Fitting a nanobody to a DUF3305 domain-containing protein

The site on this Oceanospirillaceae DUF3305 domain-containing protein mixes hydrophobic side chains with acids, histidines and strand backbone. A binder has to cover the greasy parts without stranding polar groups away from water or a partner.

The target sequence is MDLQKTADVWPMQVALLAETVEVNGWESLRWKIKELRPDQLMESGYTDVALELHKDERTAYRFNLNSKQPHLFVLCQEDELGEELTPVHITASQDDAASFMDGEHQLIELPMPAAVQCWIDVYLGVHGELIDEGKKKKKGRGRSSGR

The starting nanobody is EVQLVESGGGLVQAGDSLRLSCTASGRISLSSATAWFRQAPGKEREFVSVIRLFNGKTDYADSVRGRFSISADSAKNTVYLQMNSLKPEDTAVYYCAVGYSSGGGRLYQASGYYHWGQGTQVTVSS

A model of the two together, with the target as the first chain:
């Protein structure tokens, strides 16, 4: 494991679970998060992702933490055959997650672990709240650091 | 959206070295992979090298292995391709691209990448 947890990066491992469901006699797959590990002790069946915090998303983090059930958002991509789903991004920002909803990705939500909630709350305390004034927010993945 | 700008291309002699840079206009996630592809006239875009930002792991096309080296400087949002012992066969437009670190085999195909630079010309004369 080469990447270490910091004040704004938390390496995580995600495993997905596919369930076969039947609707009107047809089988289809439904995907869920099997496990999110905020540590890095697992090997097989897990995908490495980095939960990153960015200053231009602070308003979105506060909105999430103020909800009744804070969530993490895992963005996933299907393989070419549609038989497997791979996590490609994890974020605490609904705005960031929304930038992936263009028909190429699936979004899976899960309850945010208490330790992650605390970690984000500390970040917001250090950097203050972003007030959305006149600056355009960037889209999710590949987003520039903004002011 | 992130914009990628390649630089460092040019005209060189066989046996020379060049260093290409790819700089992003914004941040590139640590869950990303950054790659170089190249396209010679009349040919399809082909994989050259990839670096997975999560763990720094790299890979190379067989035709460049041992001669080219990919590296990243996350603080500068920049990825480099050091090209040594250049051959006329290396003549191409070189493109920088960003995809997902978890992309597996798709990282070796252009279809696995969602952000692309405009390219920089490398010409190697004999």
């Amino acid at each position: 494991m080469d990447l270490q947890k910091t004040a704004d990066v938390w390496p995580m491992q995600v495993a997905l679970l596919a369930e076969t469901v039947e609707v009107n006699g047809w089988e289809s797959l439904r995907w869920k998060i099997k496990e999110l590990r905020p540590d890095q002790l697992m090997e097989s069946g897990y995908t490495d992702v980095a939960l990153e915090l960015h200053k231009d998303e602070r308003t979105a983090y506060r909105f999430n933490l103020n909800s009744k059930q804070p969530h993490l958002f895992v963005l996933c991509q299907e393989d070419e055959l549609g038989e497997e789903l791979t996590p490609v991004h994890i974020t605490a920002s609904q705005d960031d997650a929304a930038s992936f909803m263009d028909g190429e990705h699936q979004l899976i939500e899960l309850p945010m672990p208490a330790a992650v909630q605390c970690w984000i709350d500390v970040y917001l305390g250090v950097h203050g709240e972003l007030i959305d004034e006149g600056k355009k927010k960037k889209k999710g993945r590949g987003r520039s650091s903004g002011r | 959206e992130v914009q990628l700008v390649e630089s460092g291309g040019g005209l060189v002699q066989a046996g020379d070295s060049l260093r290409l840079s790819c700089t992003a206009s914004g941040r590139i996630s640590l869950s990303s992979a950054t790659a170089w592809f190249r396209q010679a006239p009349g040919k399809e875009r082909e994989f050259v090298s990839v670096i997975r930002l999560f763990n720094g792991k790299t890979d190379y096309a067989d035709s460049v292995r041992g001669r080219f080296s990919i590296s990243a400087d996350s603080a500068k949002n920049t990825v480099y391709l050091q090209m040594n012992s250049l051959k006329p066969e290396d003549t191409a437009v070189y493109y920088c691209a960003v995809g997902y670190s978890s992309g597996g085999g798709r990282l070796y195909q252009a279809s696995g990448y969602y952000h692309w630079g405009q390219g920089t010309q490398v010409t190697v004369s004999s």

Structures and outcomes alike come from comparing computer predictions, not from measurement. Each variant is judged against the baseline, the best design so far, and numbering is sequential along each chain rather than by an antibody scheme.

1. What happens with Y to F at position 100 and Q to L at position 109, both in CDR3? Predicted binding is reduced. The ring still lies against target V88 and F100, but without its hydroxyl it cannot hydrogen bond to target H105. Position 109 only grazes target E80 either way. Elsewhere, binder S31 and R106 lose hydrogen bonds, so the cost may be distributed.

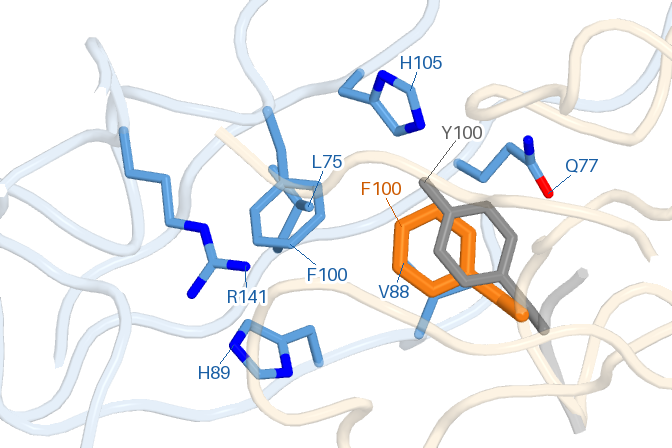
Y to F at position 100, with the old side chain gray, the new one orange, and target residues including V88, F100 and H105 blue. Here and below, any dashes link polar atoms that lie close in one sampled model; the description keeps to bonds found in a majority of the models.

2. What if Y to F at position 100 comes instead with G to L at position 103 and Y to F at position 114? This CDR3 variant comes out ahead in the prediction and becomes the baseline. The bond to target H105 goes again, but two formerly idle positions engage: L103 meets target Q77 and V88, and F114 meets target F100. Added hydrophobic contact plausibly outweighs the loss, though no mutation is isolated.

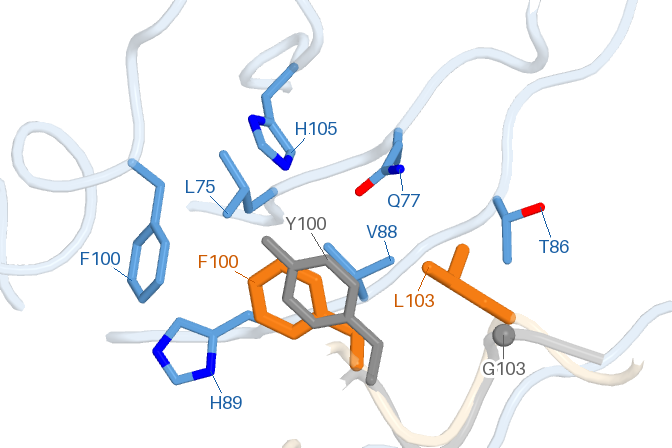
Y to F at position 100 and G to L at position 103, near target Q77, V88 and F100.

3. How does the design fare with S to Y at position 32 in CDR1 and A to P at position 110 in CDR3? The modelled interaction gets stronger, and both are kept. Y32 reaches target F100, where serine had no lasting contact, and binder S29 regains a hydrogen bond to target E52. Aromatic packing may explain the gain, although P110, which stays off the target, could help by stiffening its loop.

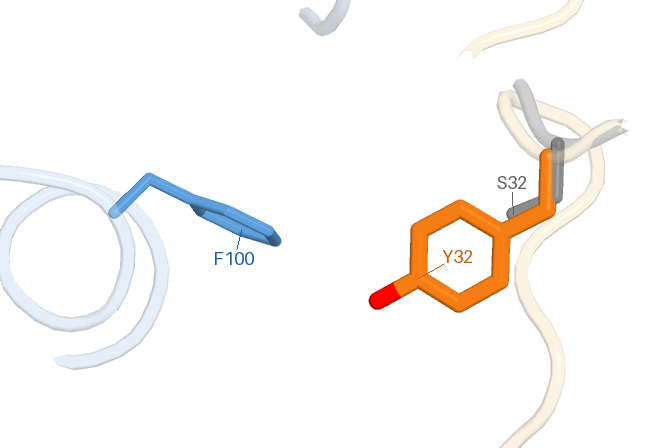
S to Y at position 32, beside target F100.

4. What follows from S to Q at position 102 and R to N at position 106 in CDR3? The pair is computed to be unfavorable. Position 102 trades its hydrogen bond to the backbone of target P87 for one to the backbone of D48, plus contact with T47. N106 loses arginine's bond to target T86, and binder L103 also leaves T86. The new contacts apparently do not repay those losses.

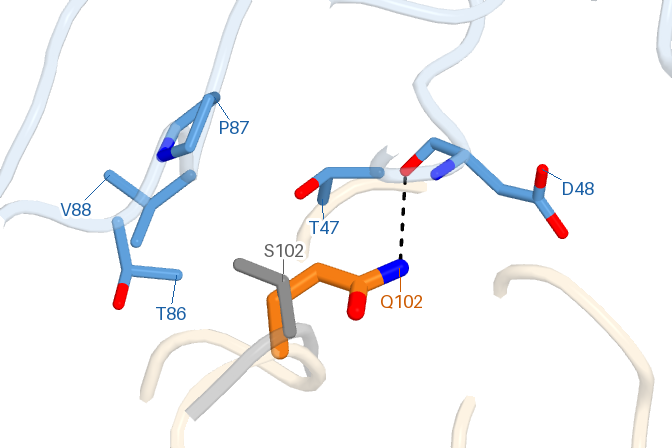
S to Q at position 102, with target T47, D48 and P87.

5. What about S to N at position 31 in CDR1, with F to Y at position 100? Predicted binding is improved, and both mutations enter the baseline. N31 keeps a hydrogen bond to target H89, adds one to the backbone of A50, and rests against V49 and A50. The restored tyrosine bonds to target H105 again. Both side chains seem to pair packing with a well-placed polar group, but their shares cannot be separated.

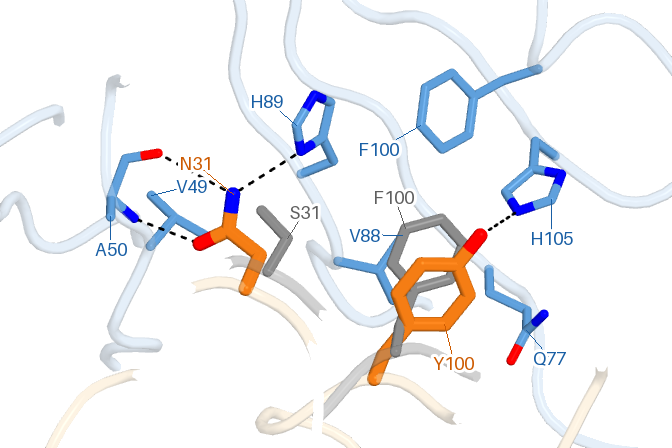
F to Y at position 100 and S to N at position 31, with target A50, H89 and H105.

6. How does CDR2 respond to F to K at position 54 and G to S at position 56? The modelled interaction gets much weaker. F54 nestles among target L3, P11, Q40, D48, V49 and A50. Lysine replaces all this with a salt bridge to D48, and the binder shifts. Position 56 makes no stable contact in either form. A charge pair is probably a poor exchange for covering a largely hydrophobic patch.

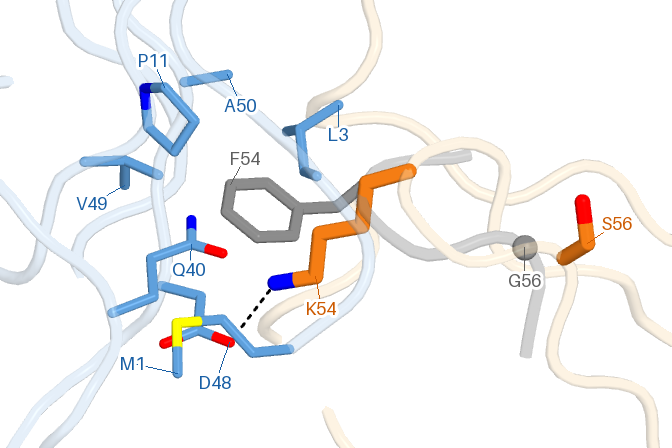
F to K at position 54 and G to S at position 56, near target L3, P11 and D48.

7. What do N to T at position 31 and Y to T at position 100 do? The variant is far inferior by the score, and the prediction cannot place it reliably. Threonine is short and branched, so it may neither span target A50 and H89 as asparagine does nor replace the ring against target V88 and F100.

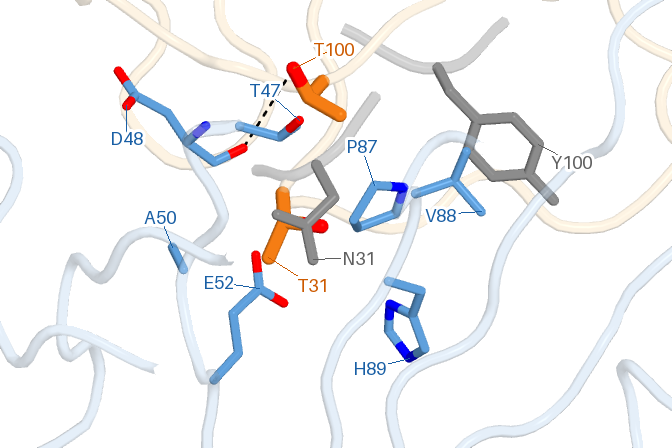
N to T at position 31 and Y to T at position 100, with target A50, V88 and H89.

8. What is the effect of S to L at position 29 and R to L at position 106? Predicted binding is sharply reduced. In CDR1, L29 touches target H89 but cannot make serine's hydrogen bond to target E52. L106 loses arginine's faint contact with target Q77, E78 and D79. Removing polar partners near acids is a plausible cause, though these modest contact changes do not fully explain so large a drop.

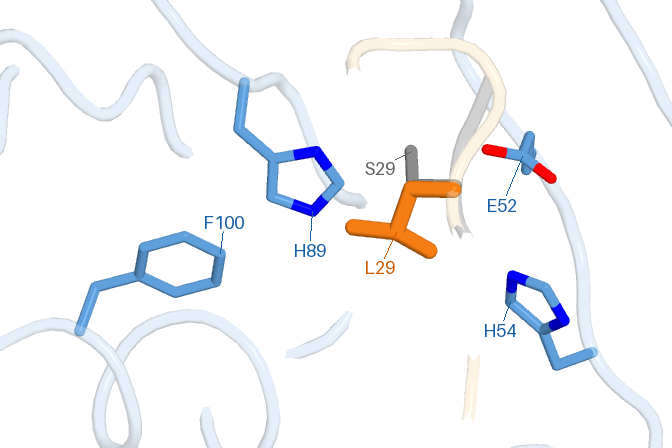
S to L at position 29, near target E52 and H89.

9. Where do L to K at position 30 and N to V at position 55 lead? The variant comes out far behind in the prediction, with no dependable binding arrangement. Baseline L30 sits against target L3, V9, A50 and E52 and bonds to E52 through its backbone, whereas N55 only brushes target M1. A charge in leucine's greasy seat is the likelier problem, but the mutations are not tested apart.

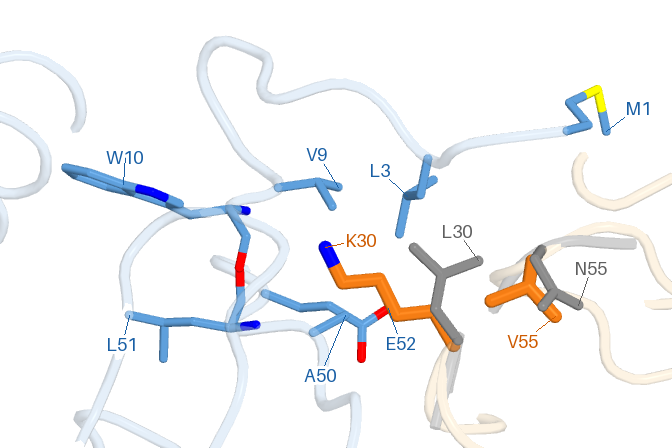
L to K at position 30 and N to V at position 55, overlaid on the baseline pose near target M1, L3 and V9.

10. How do N to M at position 31, F to Y at position 54 and S to T at position 102 combine? They are computed to be strongly unfavorable, and the binder's placement becomes uncertain. Methionine lacks the amide that bonds to target A50 and H89. Tyrosine brings a hydroxyl to the patch around target L3, and threonine adds a methyl beside the bond to target P87. Any of these could contribute.

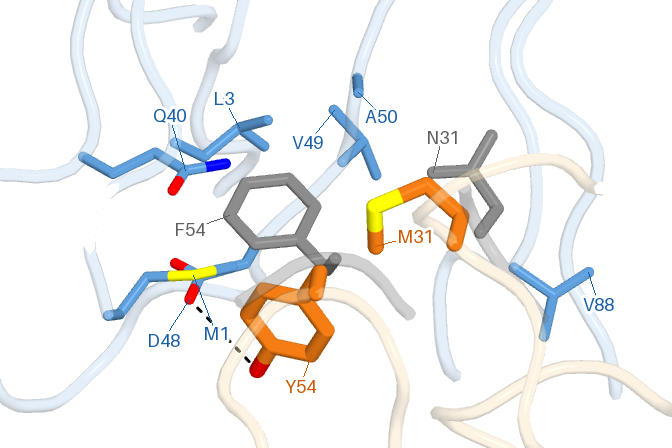
N to M at position 31 and F to Y at position 54, with target L3, V49 and A50.

11. What comes of R to Y at position 27 and S to R at position 29 in CDR1? Predicted binding is greatly reduced. Y27 still hydrogen bonds to target H54 but gives up the salt bridge to D56. In a shifted pose, R29 leaves target E52 for a hydrogen bond to H89 and a salt bridge to D96, while approaching the like charge of target R143. Lost pairings and repulsion may outweigh the additions.

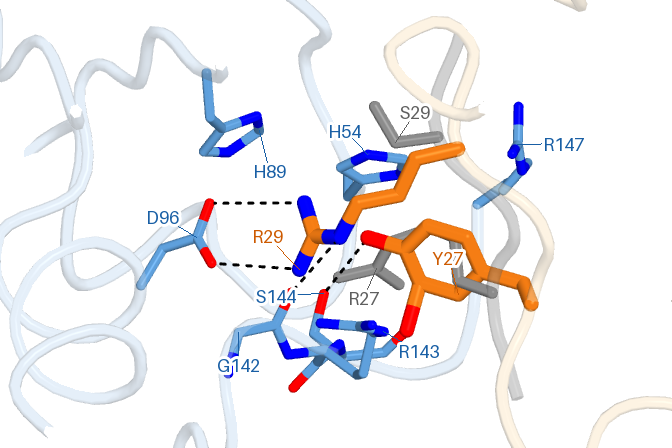
R to Y at position 27 and S to R at position 29, with target H54, H89, D96 and R143.

12. And S to Y at position 29 with L to N at position 30? The modelled interaction becomes far weaker, and no trustworthy pose emerges. Tyrosine may be too bulky to reproduce serine's bond to target E52, while polar asparagine is probably a poor substitute for leucine against target L3 and V9.

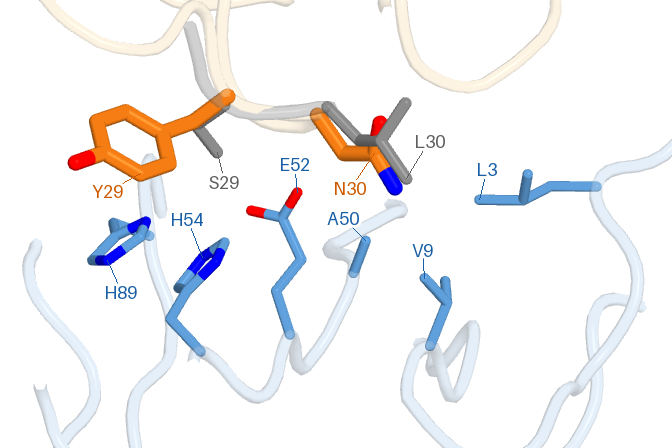
S to Y at position 29 and L to N at position 30, overlaid on the baseline pose near target L3, V9 and E52.

13. What results from R to L at position 27 and R to L at position 106? This variant falls well behind in the prediction and finds no settled placement. Leucine can supply neither R27's salt bridge to target D56 nor its hydrogen bond to H54. R106 has little direct contact, yet its charge may matter near target E78 and D79.

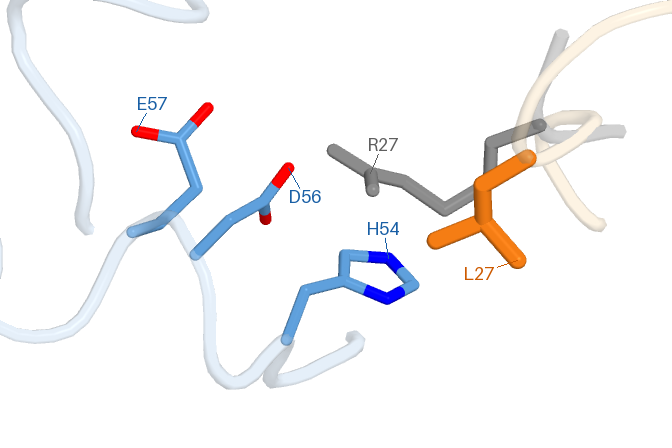
R to L at position 27, overlaid on the baseline pose beside target H54, D56 and E57.

14. How does CDR1 take R to Q at position 27, L to K at position 30 and N to A at position 31? The result is markedly inferior by the score, with a pose too uncertain to read. The mutations remove the charge facing target D56, put a charge beside target L3 and V9, and delete the amide serving target A50 and H89. Each is a possible cause.

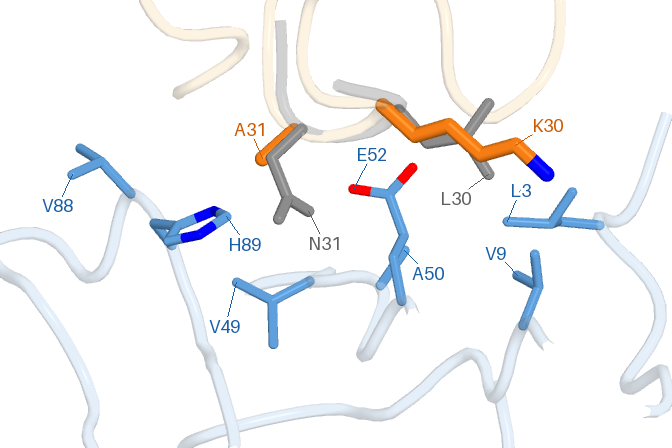
N to A at position 31 and L to K at position 30, overlaid on the baseline pose near target V9, A50 and H89.

15. What happens with F to H at position 54 and N to V at position 55 in CDR2? The pair is computed to be highly unfavorable. The binder moves, neither new residue holds a contact, and binder L30 and N31 lose their packing against target L3 and A50, respectively. Histidine's smaller, more polar ring may be unable to anchor the loop as phenylalanine does.

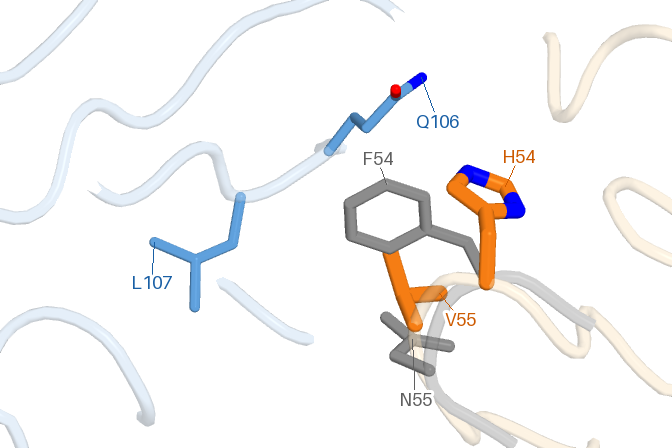
F to H at position 54 and N to V at position 55, with the old binder overlaid on the new pose and target Q106 and L107 drawn.

The best design is variant 5, which carries the mutations of variants 2 and 3 except that Y100 is restored. Its predicted binding is much improved over the start, and its interface is modelled with confidence.

Its sequence is EVQLVESGGGLVQAGDSLRLSCTASGRISLNYATAWFRQAPGKEREFVSVIRLFNGKTDYADSVRGRFSISADSAKNTVYLQMNSLKPEDTAVYYCAVGYSSLGGRLYQPSGYFHWGQGTQVTVSS

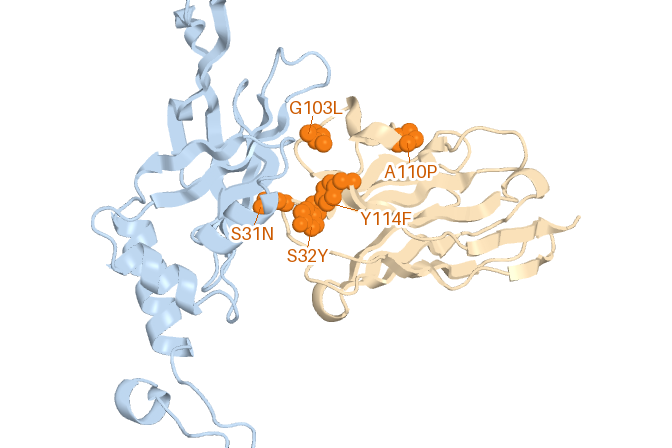
The whole final complex, with the target pale blue, the binder pale orange and side chains that differ from the start as orange spheres.

The predictions favor hydrophobic anchors flanked by well-fitted polar groups. Binder L30 and F54 cover the patch around target L3 and A50, while an aromatic ring at position 100 meets target V88 and F100, with tyrosine also reaching H105. Around them, position 27 suits a positive side chain for target D56, positions 29 and 102 suit small hydroxyl groups for target E52 and the P87 backbone, and position 31 suits an amide linking target A50 and H89. Binder Y32, L103, P110 and F114 arrive in favorable combinations, though their individual worth is unresolved.

Since every variant combines mutations, the cautions are also inferences. The predictions argue against charged or more polar residues at positions 30 and 54, bulk at 29, replacing the amide at 31 or the ring at 100, and removing the arginines near the target's acids.